# Tuning a nanobody against a phytoplasma DUF2963 protein

The target is a DUF2963 domain-containing protein from Paulownia witches'-broom phytoplasma.

Target sequence: MYSYDGKTIYSITEYDSKTRNLIKKTLYYSNGKISYITEYNPQTGNEIKYIAYKKDGKTIDSIIEYDPQIENRTKYTLYNSDGTIKMVQTF

Starting nanobody, numbered sequentially along the chain: QVQLVESGGGLVQAGGSLRLSCAASGYIPSRYFMGWFRQAPGKEREGVAAMNIGGTRTLYADSVKGRFTISRDKGKNTVYLQMDSLKPEDTATYYCAASPFPFNPDLYDHWGQGTQVTVSS

Predicted starting complex, target first:
């Protein structure tokens, strides 16, 4: 199956011990550095936040947030290389 | 494997309009965005417009808000970019992409040829 980035070499998945729902999934660039992180609501298992990193694995590129109660509501934040906000949009 | 092919570019006078198309083959996950990046000579590739697969959410770069409209045809794996009130600074090669992050070019190893848009003054 084709990957959106073609670069991810592995992922680490973390689960809540009580609910057994996903709580966090970390994907890595082929250079071994963090590519993006998905965070989940441990009560529902629903995705709530995505954090994308630049190739250095340290600088945040962008964040997507979902409202867990209103699935249509999403906030997108894009960052400059210096960590300041470049753009914020809500849907 | 997903392939994305851009078309619809051309030469247009300032104030004119163009409509770009992006044909996708293969499966795109429901949480992904499809959208458009552009790159002018000597500049970095930047996000232009994106929408989620369901078509209910759209994002636009500030430089194109009110002038560009992204849309899709649910019966086809095709995404469109309607570009109105074009300016010389919109001149660039335009690329289509699908990704869980609408405007992050670092997540892509491979870009297609793109489609050229040239806006004359």
């Amino acid at each position: 199956m084709y990957s959106y980035d073609g670069k991810t070499i592995y992922s680490i998945t973390e689960y809540d011990s009580k609910t057994r729902n996903l709580i966090k999934k970390t994907l890595y660039y082929s250079n071994g550095k963090i590519s993006y992180i998905t965070e989940y609501n441990p009560q529902t298992g629903n995705e709530i936040k995505y954090i994308a990193y630049k190739k250095d694995g340290k600088t945040i590129d962008s964040i997507i947030e979902y409202d867990p109660q209103i699935e249509n509501r999403t906030k997108y934040t894009l960052y400059n290389s210096d960590g300041t906000i470049k753009m914020v949009q809500t849907f | 494997q997903v392939q994305l092919v851009e078309s619809g570019g051309g030469l247009v006078q300032a104030g004119g309009s163009l409509r770009l198309s992006c044909a996708a083959s293969g499966y795109i996950p429901s949480r992904y965005f499809m959208g458009w990046f552009r790159q002018a000579p000597g500049k970095e590739r930047e996000g232009v417009a994106a929408m989620n697969i369901g078509g209910t959410r759209t994002l636009y770069a500030d430089s194109v808000k009110g002038r560009f409209t992204i849309s899709r045809d649910k019966g086809k794996n095709t995404v469109y970019l309607q570009m109105d009130s074009l300016k010389p600074e919109d001149t660039a090669t335009y690329y289509c992409a699908a990704s869980p992050f609408p405007f992050n070019p670092d997540l892509y190893d491979h870009w297609g040829q793109g489609t050229q848009v040239t806006v004359s003054s």

All structures and binding outcomes here are computational estimates, and none has been measured.

## 1. R to F at position 57

With R to F at position 57, in CDR2, predicted binding surpasses that of the starting nanobody. The starting sequence has no reliable binding pose, whereas F57 settles against the target's Y76, Q89 and F91. This largely aromatic strand surface probably suits a flat, nonpolar ring better than a flexible, charged chain. The design becomes the parent sequence.

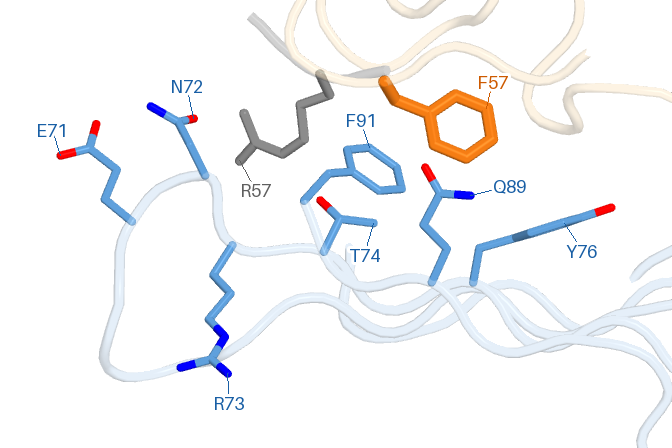
R to F at position 57 near target E71, N72, R73, T74, Y76, Q89 and F91, with the old side chain gray, the new one orange and target residues blue. Throughout, dashed lines are the polar contacts of just the one model drawn; the text goes by what most predictions agree on, which may be fewer bonds.

## 2. P to A at position 100

The design with P to A at position 100, in CDR3, is expected to bind about as well as the parent sequence. Alanine rests on the target's Y50 just as proline does, so the proline ring seems dispensable for this contact. The parent sequence stays unchanged.

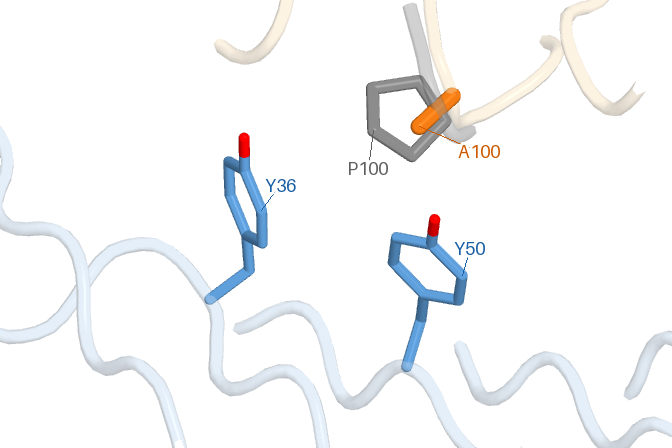
P to A at position 100, beside target Y36 and Y50.

## 3. P to D at position 102 and N to H at position 104

Our model suggests that P to D at position 102, together with N to H at position 104, severely hinders recognition of the target. In the parent's CDR3, P102 lies against target Y76, while N104 both touches and hydrogen-bonds to target D61. The double mutant has no dependable pose. Either mutation could be responsible, and neither is kept.

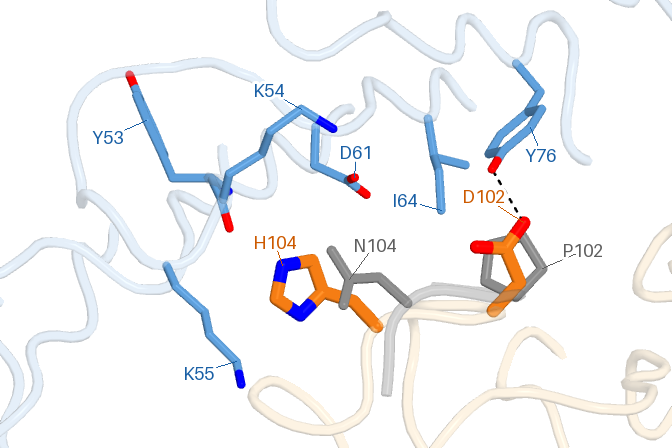
P to D at position 102 and N to H at position 104, with target Y53, K54, K55, D61, I64 and Y76.

## 4. L to Y at position 107

This design adds L to Y at position 107, in CDR3, and is predicted to be a weaker binder than the parent sequence. Leucine packs against target Y29 and A52. Tyrosine keeps A52 but trades Y29 for S35 and Y36, and hydrogen-bonds to the target backbone at S35 and Y53. Meanwhile, the binder's N104 loses its packing on target D61. The larger ring may disturb the loop's fit by more than its new bonds repay, and leucine stays.

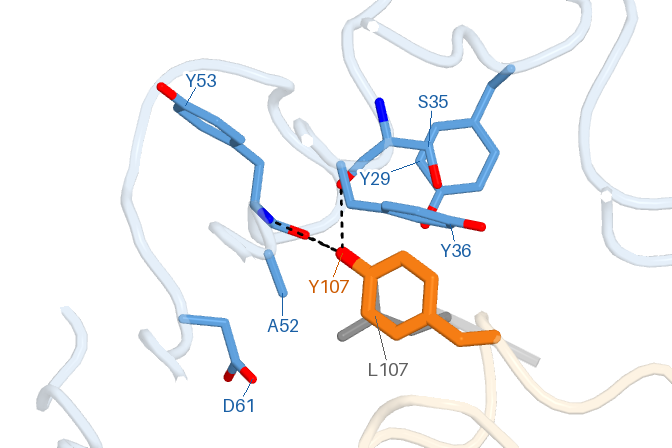
L to Y at position 107, among target Y29, S35, Y36, A52, Y53 and D61.

## 5. P to N at position 102

With P to N at position 102, computed binding falls far behind that of the parent sequence. Proline sits against target Y76, but with asparagine the nanobody cannot be placed with confidence. Proline's nonpolar face, its restraint on the loop, or both probably matter. This would also fit design 3, although it leaves the effect of H104 unknown. The mutation is dropped.

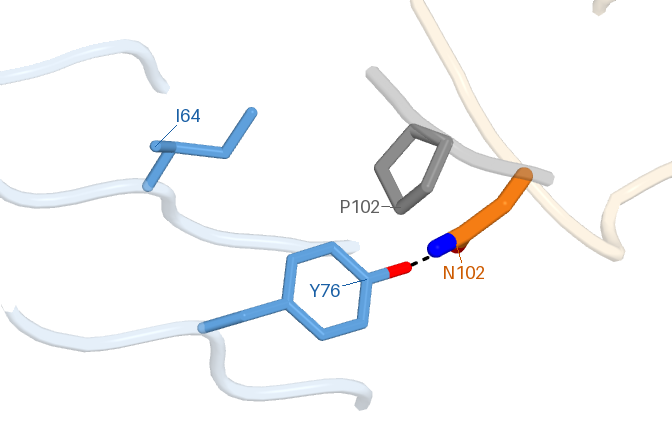
P to N at position 102, near target I64 and Y76.

## 6. N to D at position 52

The design with N to D at position 52, in CDR2, is modelled as a weaker binder than the parent sequence. Asparagine lies against target F91, whereas aspartate forms a salt bridge with target R73, and the pose shifts. The binder's R31 backbone and F33 also engage R73, but F33 leaves target I64 and F91, and L107 leaves target A52. The new charge pair apparently comes at the cost of more useful nonpolar packing, so N52 is retained.

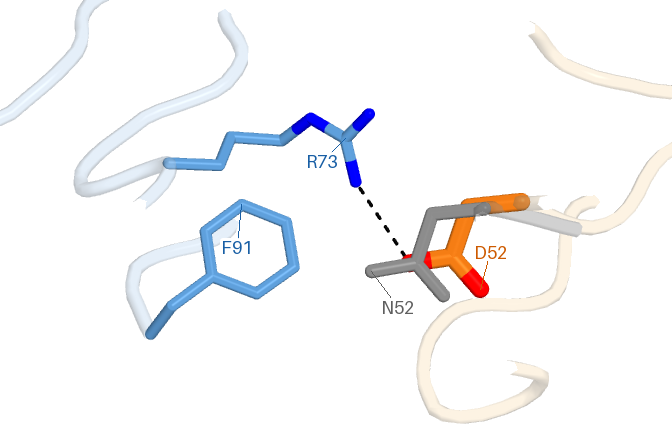
N to D at position 52, with target R73 and F91.

## 7. R to Y at position 31

Our model suggests that R to Y at position 31, in CDR1, greatly impairs recognition. Arginine forms a salt bridge with the target's loop residue E47, hydrogen-bonds to its backbone and leans on target Y66. Tyrosine cannot supply the positive charge, which may be why no convincing pose remains. The parent sequence keeps R31.

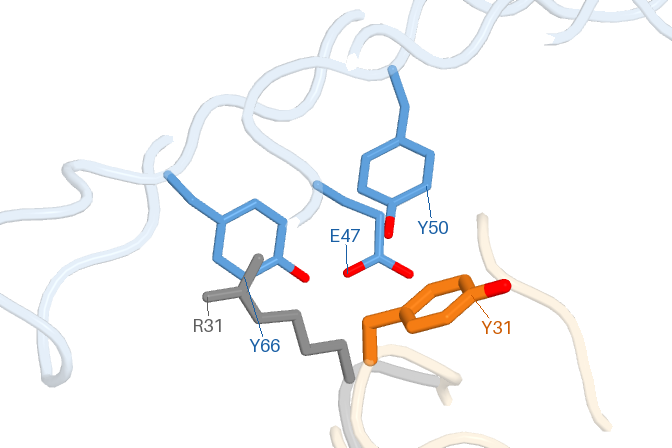
R to Y at position 31, near target E47, Y50 and Y66.

## 8. F to I at position 57

Built from the parent sequence, the design with F to I at position 57 is by far the weaker predicted binder. Phenylalanine spans target Y76, Q89 and F91, while isoleucine yields no trustworthy pose. Hydrophobicity alone seems insufficient, perhaps because a shorter, branched side chain cannot cover the same surface. F57 stays.

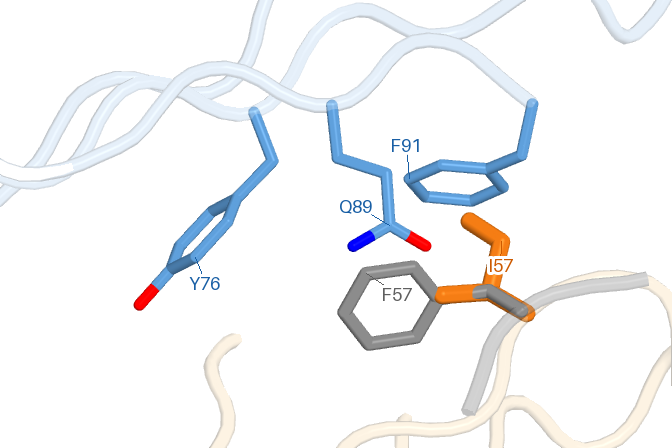
F to I at position 57, with the variant laid onto the parent's pose beside target Y76, Q89 and F91.

## 9. T to H at position 58

With T to H at position 58, in CDR2, predicted binding resembles that of the parent sequence. Both residues only graze target Q89, so this side chain appears to contribute little. The mutation is not carried forward.

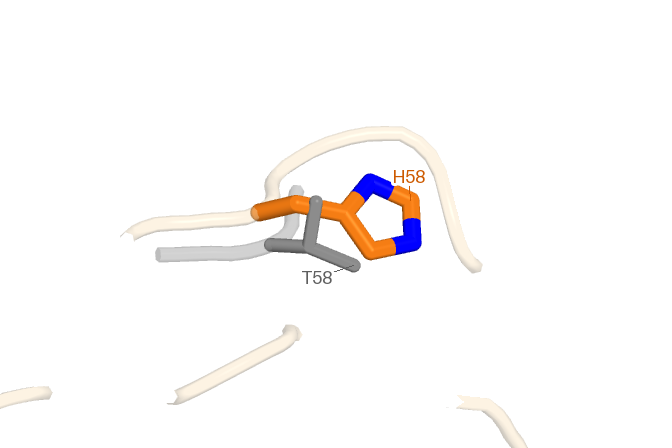
T to H at position 58, with no target residue close enough to be drawn.

## 10. F to Y at position 57

The design with F to Y at position 57 is expected to be a much weaker binder than the parent sequence. Only a hydroxyl is added to the ring that contacts target Y76, Q89 and F91, yet the pose becomes uncertain. The site may lack room or a hydrogen-bonding partner for that group. Phenylalanine is kept.

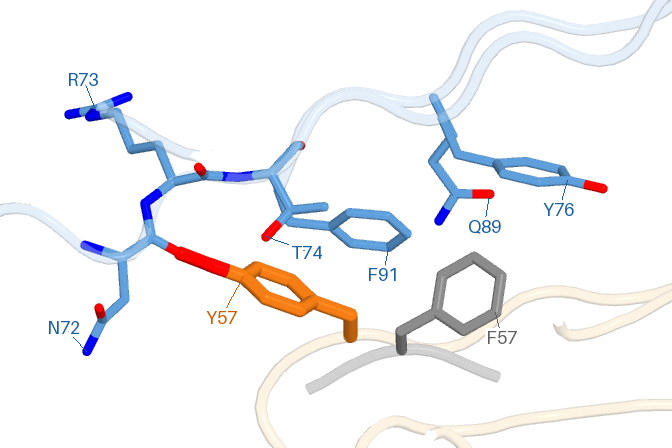
F to Y at position 57, near target N72, R73, T74, Y76, Q89 and F91.

## 11. P to S at position 100

Our model suggests that P to S at position 100 hinders recognition. Proline rests on target Y50, whereas serine leaves the complex without a reliable pose. Since alanine is tolerated, losing the ring is unlikely to be the whole explanation. A short polar side chain may simply be a poor partner for Y50. The parent sequence is unchanged.

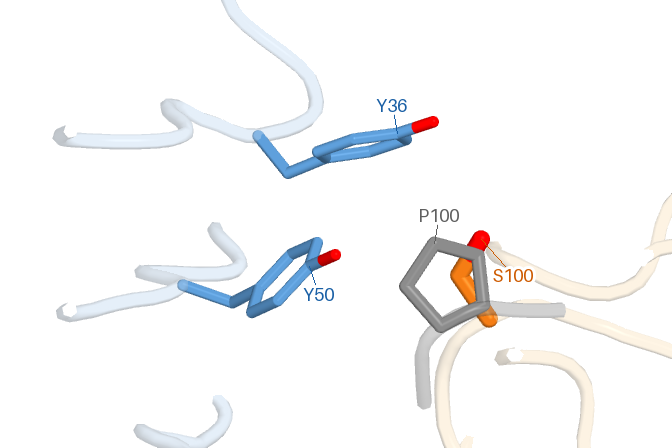
P to S at position 100, beside target Y36 and Y50.

## 12. F to D at position 57 and D to V at position 106

This design combines F to D at position 57 with D to V at position 106, and is predicted to bind more weakly than the parent sequence. F57 normally covers target Y76, Q89 and F91, and D106, in CDR3, touches the target's loop residues Y29 and K55. No firm pose emerges for the pair. The other replacements of F57 make it a likely cause, but the two effects cannot be separated. Both mutations are discarded.

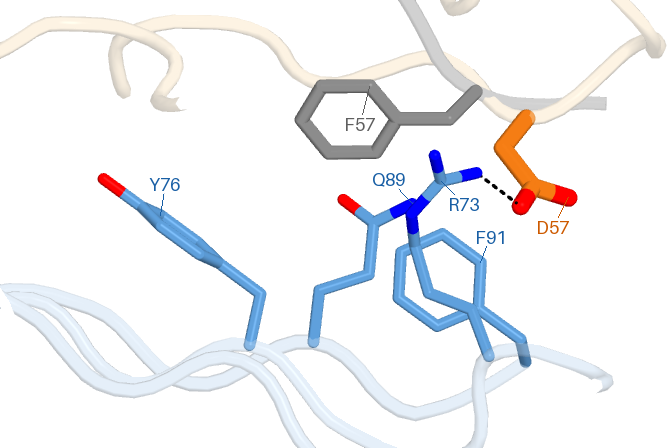
F to D at position 57, with target R73, Y76, Q89 and F91.

## 13. P to R at position 100

With P to R at position 100, computed binding exceeds that of the parent sequence. Arginine preserves the packing on target Y50, adds a hydrogen bond to it and forms a salt bridge with target E47. Unlike serine, it has a long hydrocarbon stem, which can plausibly lie on the ring while the charged tip reaches polar partners. This design becomes the parent sequence.

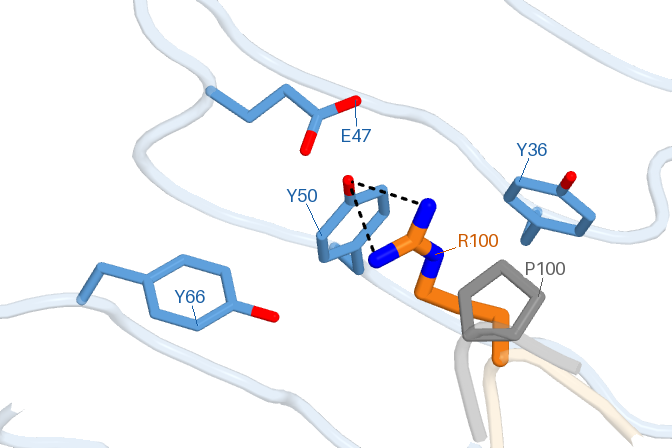
P to R at position 100, among target Y36, E47, Y50 and Y66.

## 14. F to I at position 57

Now made alongside R100, F to I at position 57 gives a far weaker predicted binder than the parent sequence. This time a pose forms, but it is shifted: I57 touches target T74 and F91, giving up Y76 and Q89. The binder's L59 gains target Q89 and F91, and R100 gains Y36, while F33 loses F91 and D106 loses Y29. The rearrangement apparently cannot make up for the missing ring, and F57 stays.

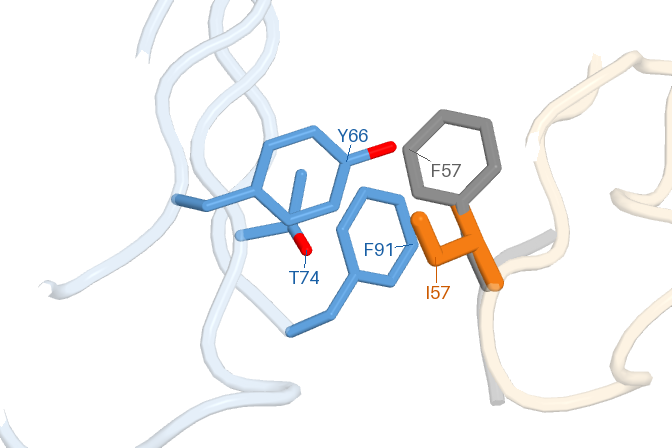
F to I at position 57, with the old binder laid onto the new pose near target Y66, T74 and F91.

## 15. Y to V at position 108

Our model suggests that Y to V at position 108, in CDR3, enhances recognition. Neither residue makes a lasting contact with the target, so the contacts do not explain the gain. The design becomes the parent sequence.

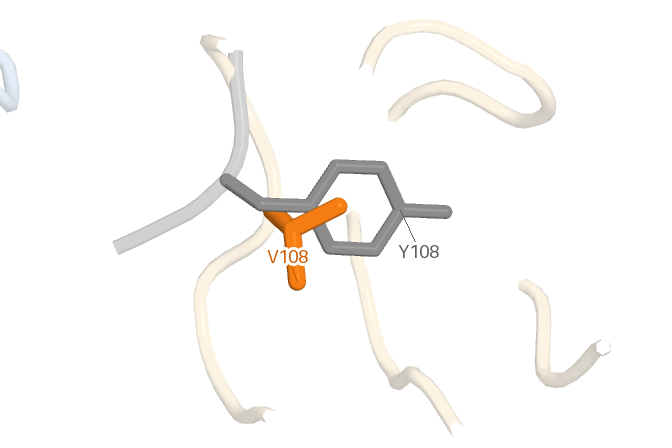
Y to V at position 108, with no target residue near enough to be shown.

## 16. S to G at position 99 and F to Y at position 103

This design adds S to G at position 99 and F to Y at position 103, both in CDR3, and is predicted to bind more strongly than the parent sequence. Position 99 has no stable target contact before or after. F103 has none either, but Y103 packs against target L78 and hydrogen-bonds to K86. Elsewhere, the binder's L107 gains packing on target A52 and D61, while L59 loses Y76 and D106 loses Y29. The tyrosine hydroxyl may anchor the ring and glycine may let the loop adjust, but neither mutation is tested alone. Both are carried forward.

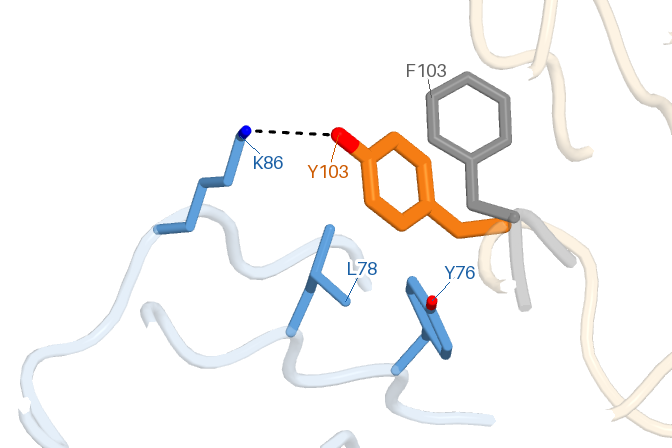
F to Y at position 103, with target Y76, L78 and K86.

## The resulting nanobody and what the target favors

The best design overall carries F57, G99, R100, Y103 and V108. It has a confidently modelled interface and is predicted to bind far better than the starting nanobody.

Final sequence: QVQLVESGGGLVQAGGSLRLSCAASGYIPSRYFMGWFRQAPGKEREGVAAMNIGGTFTLYADSVKGRFTISRDKGKNTVYLQMDSLKPEDTATYYCAAGRFPYNPDLVDHWGQGTQVTVSS

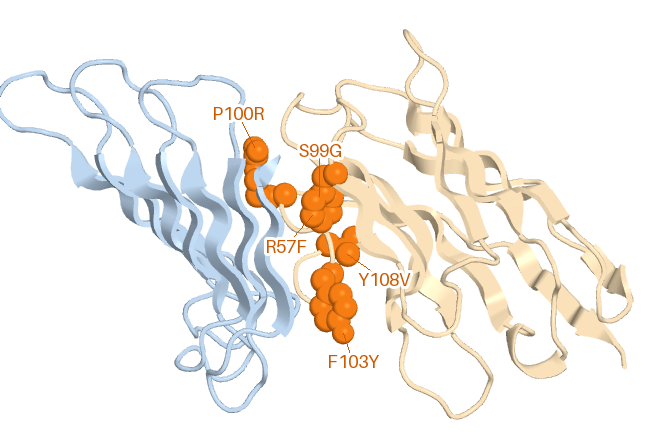
The final complex, with the target pale blue, the binder pale orange and side chains that differ from the start shown as orange spheres.

The predictions favor a binder that covers the target's tyrosine-rich strands with closely fitting nonpolar groups. The clearest preference is for phenylalanine at binder position 57, against target Y76, Q89 and F91. Binder F33 and a neutral N52 also lie on F91, while L59 meets M87 and the T58 backbone hydrogen-bonds to Q89. In CDR3, the models prefer proline at 102 against target Y76 and leucine at 107 against Y29, A52 and D61. Binder F101 covers Y36, Y50, A52 and I64, though no mutation tests it.

Among polar contacts, the predictions favor arginines at binder positions 31 and 100, both paired with target E47. The best design also sets N104 against target D61, D106 against K55, and Y103 against L78 and K86, although their individual contributions are unresolved. Its G99 and V108 make no steady target contact.

The models argue against replacing F57, even with tyrosine or isoleucine, and against tyrosine at 31, serine at 100 or asparagine at 102. They also disfavor D52 and Y107, whose new polar bonds come with a loss of existing packing.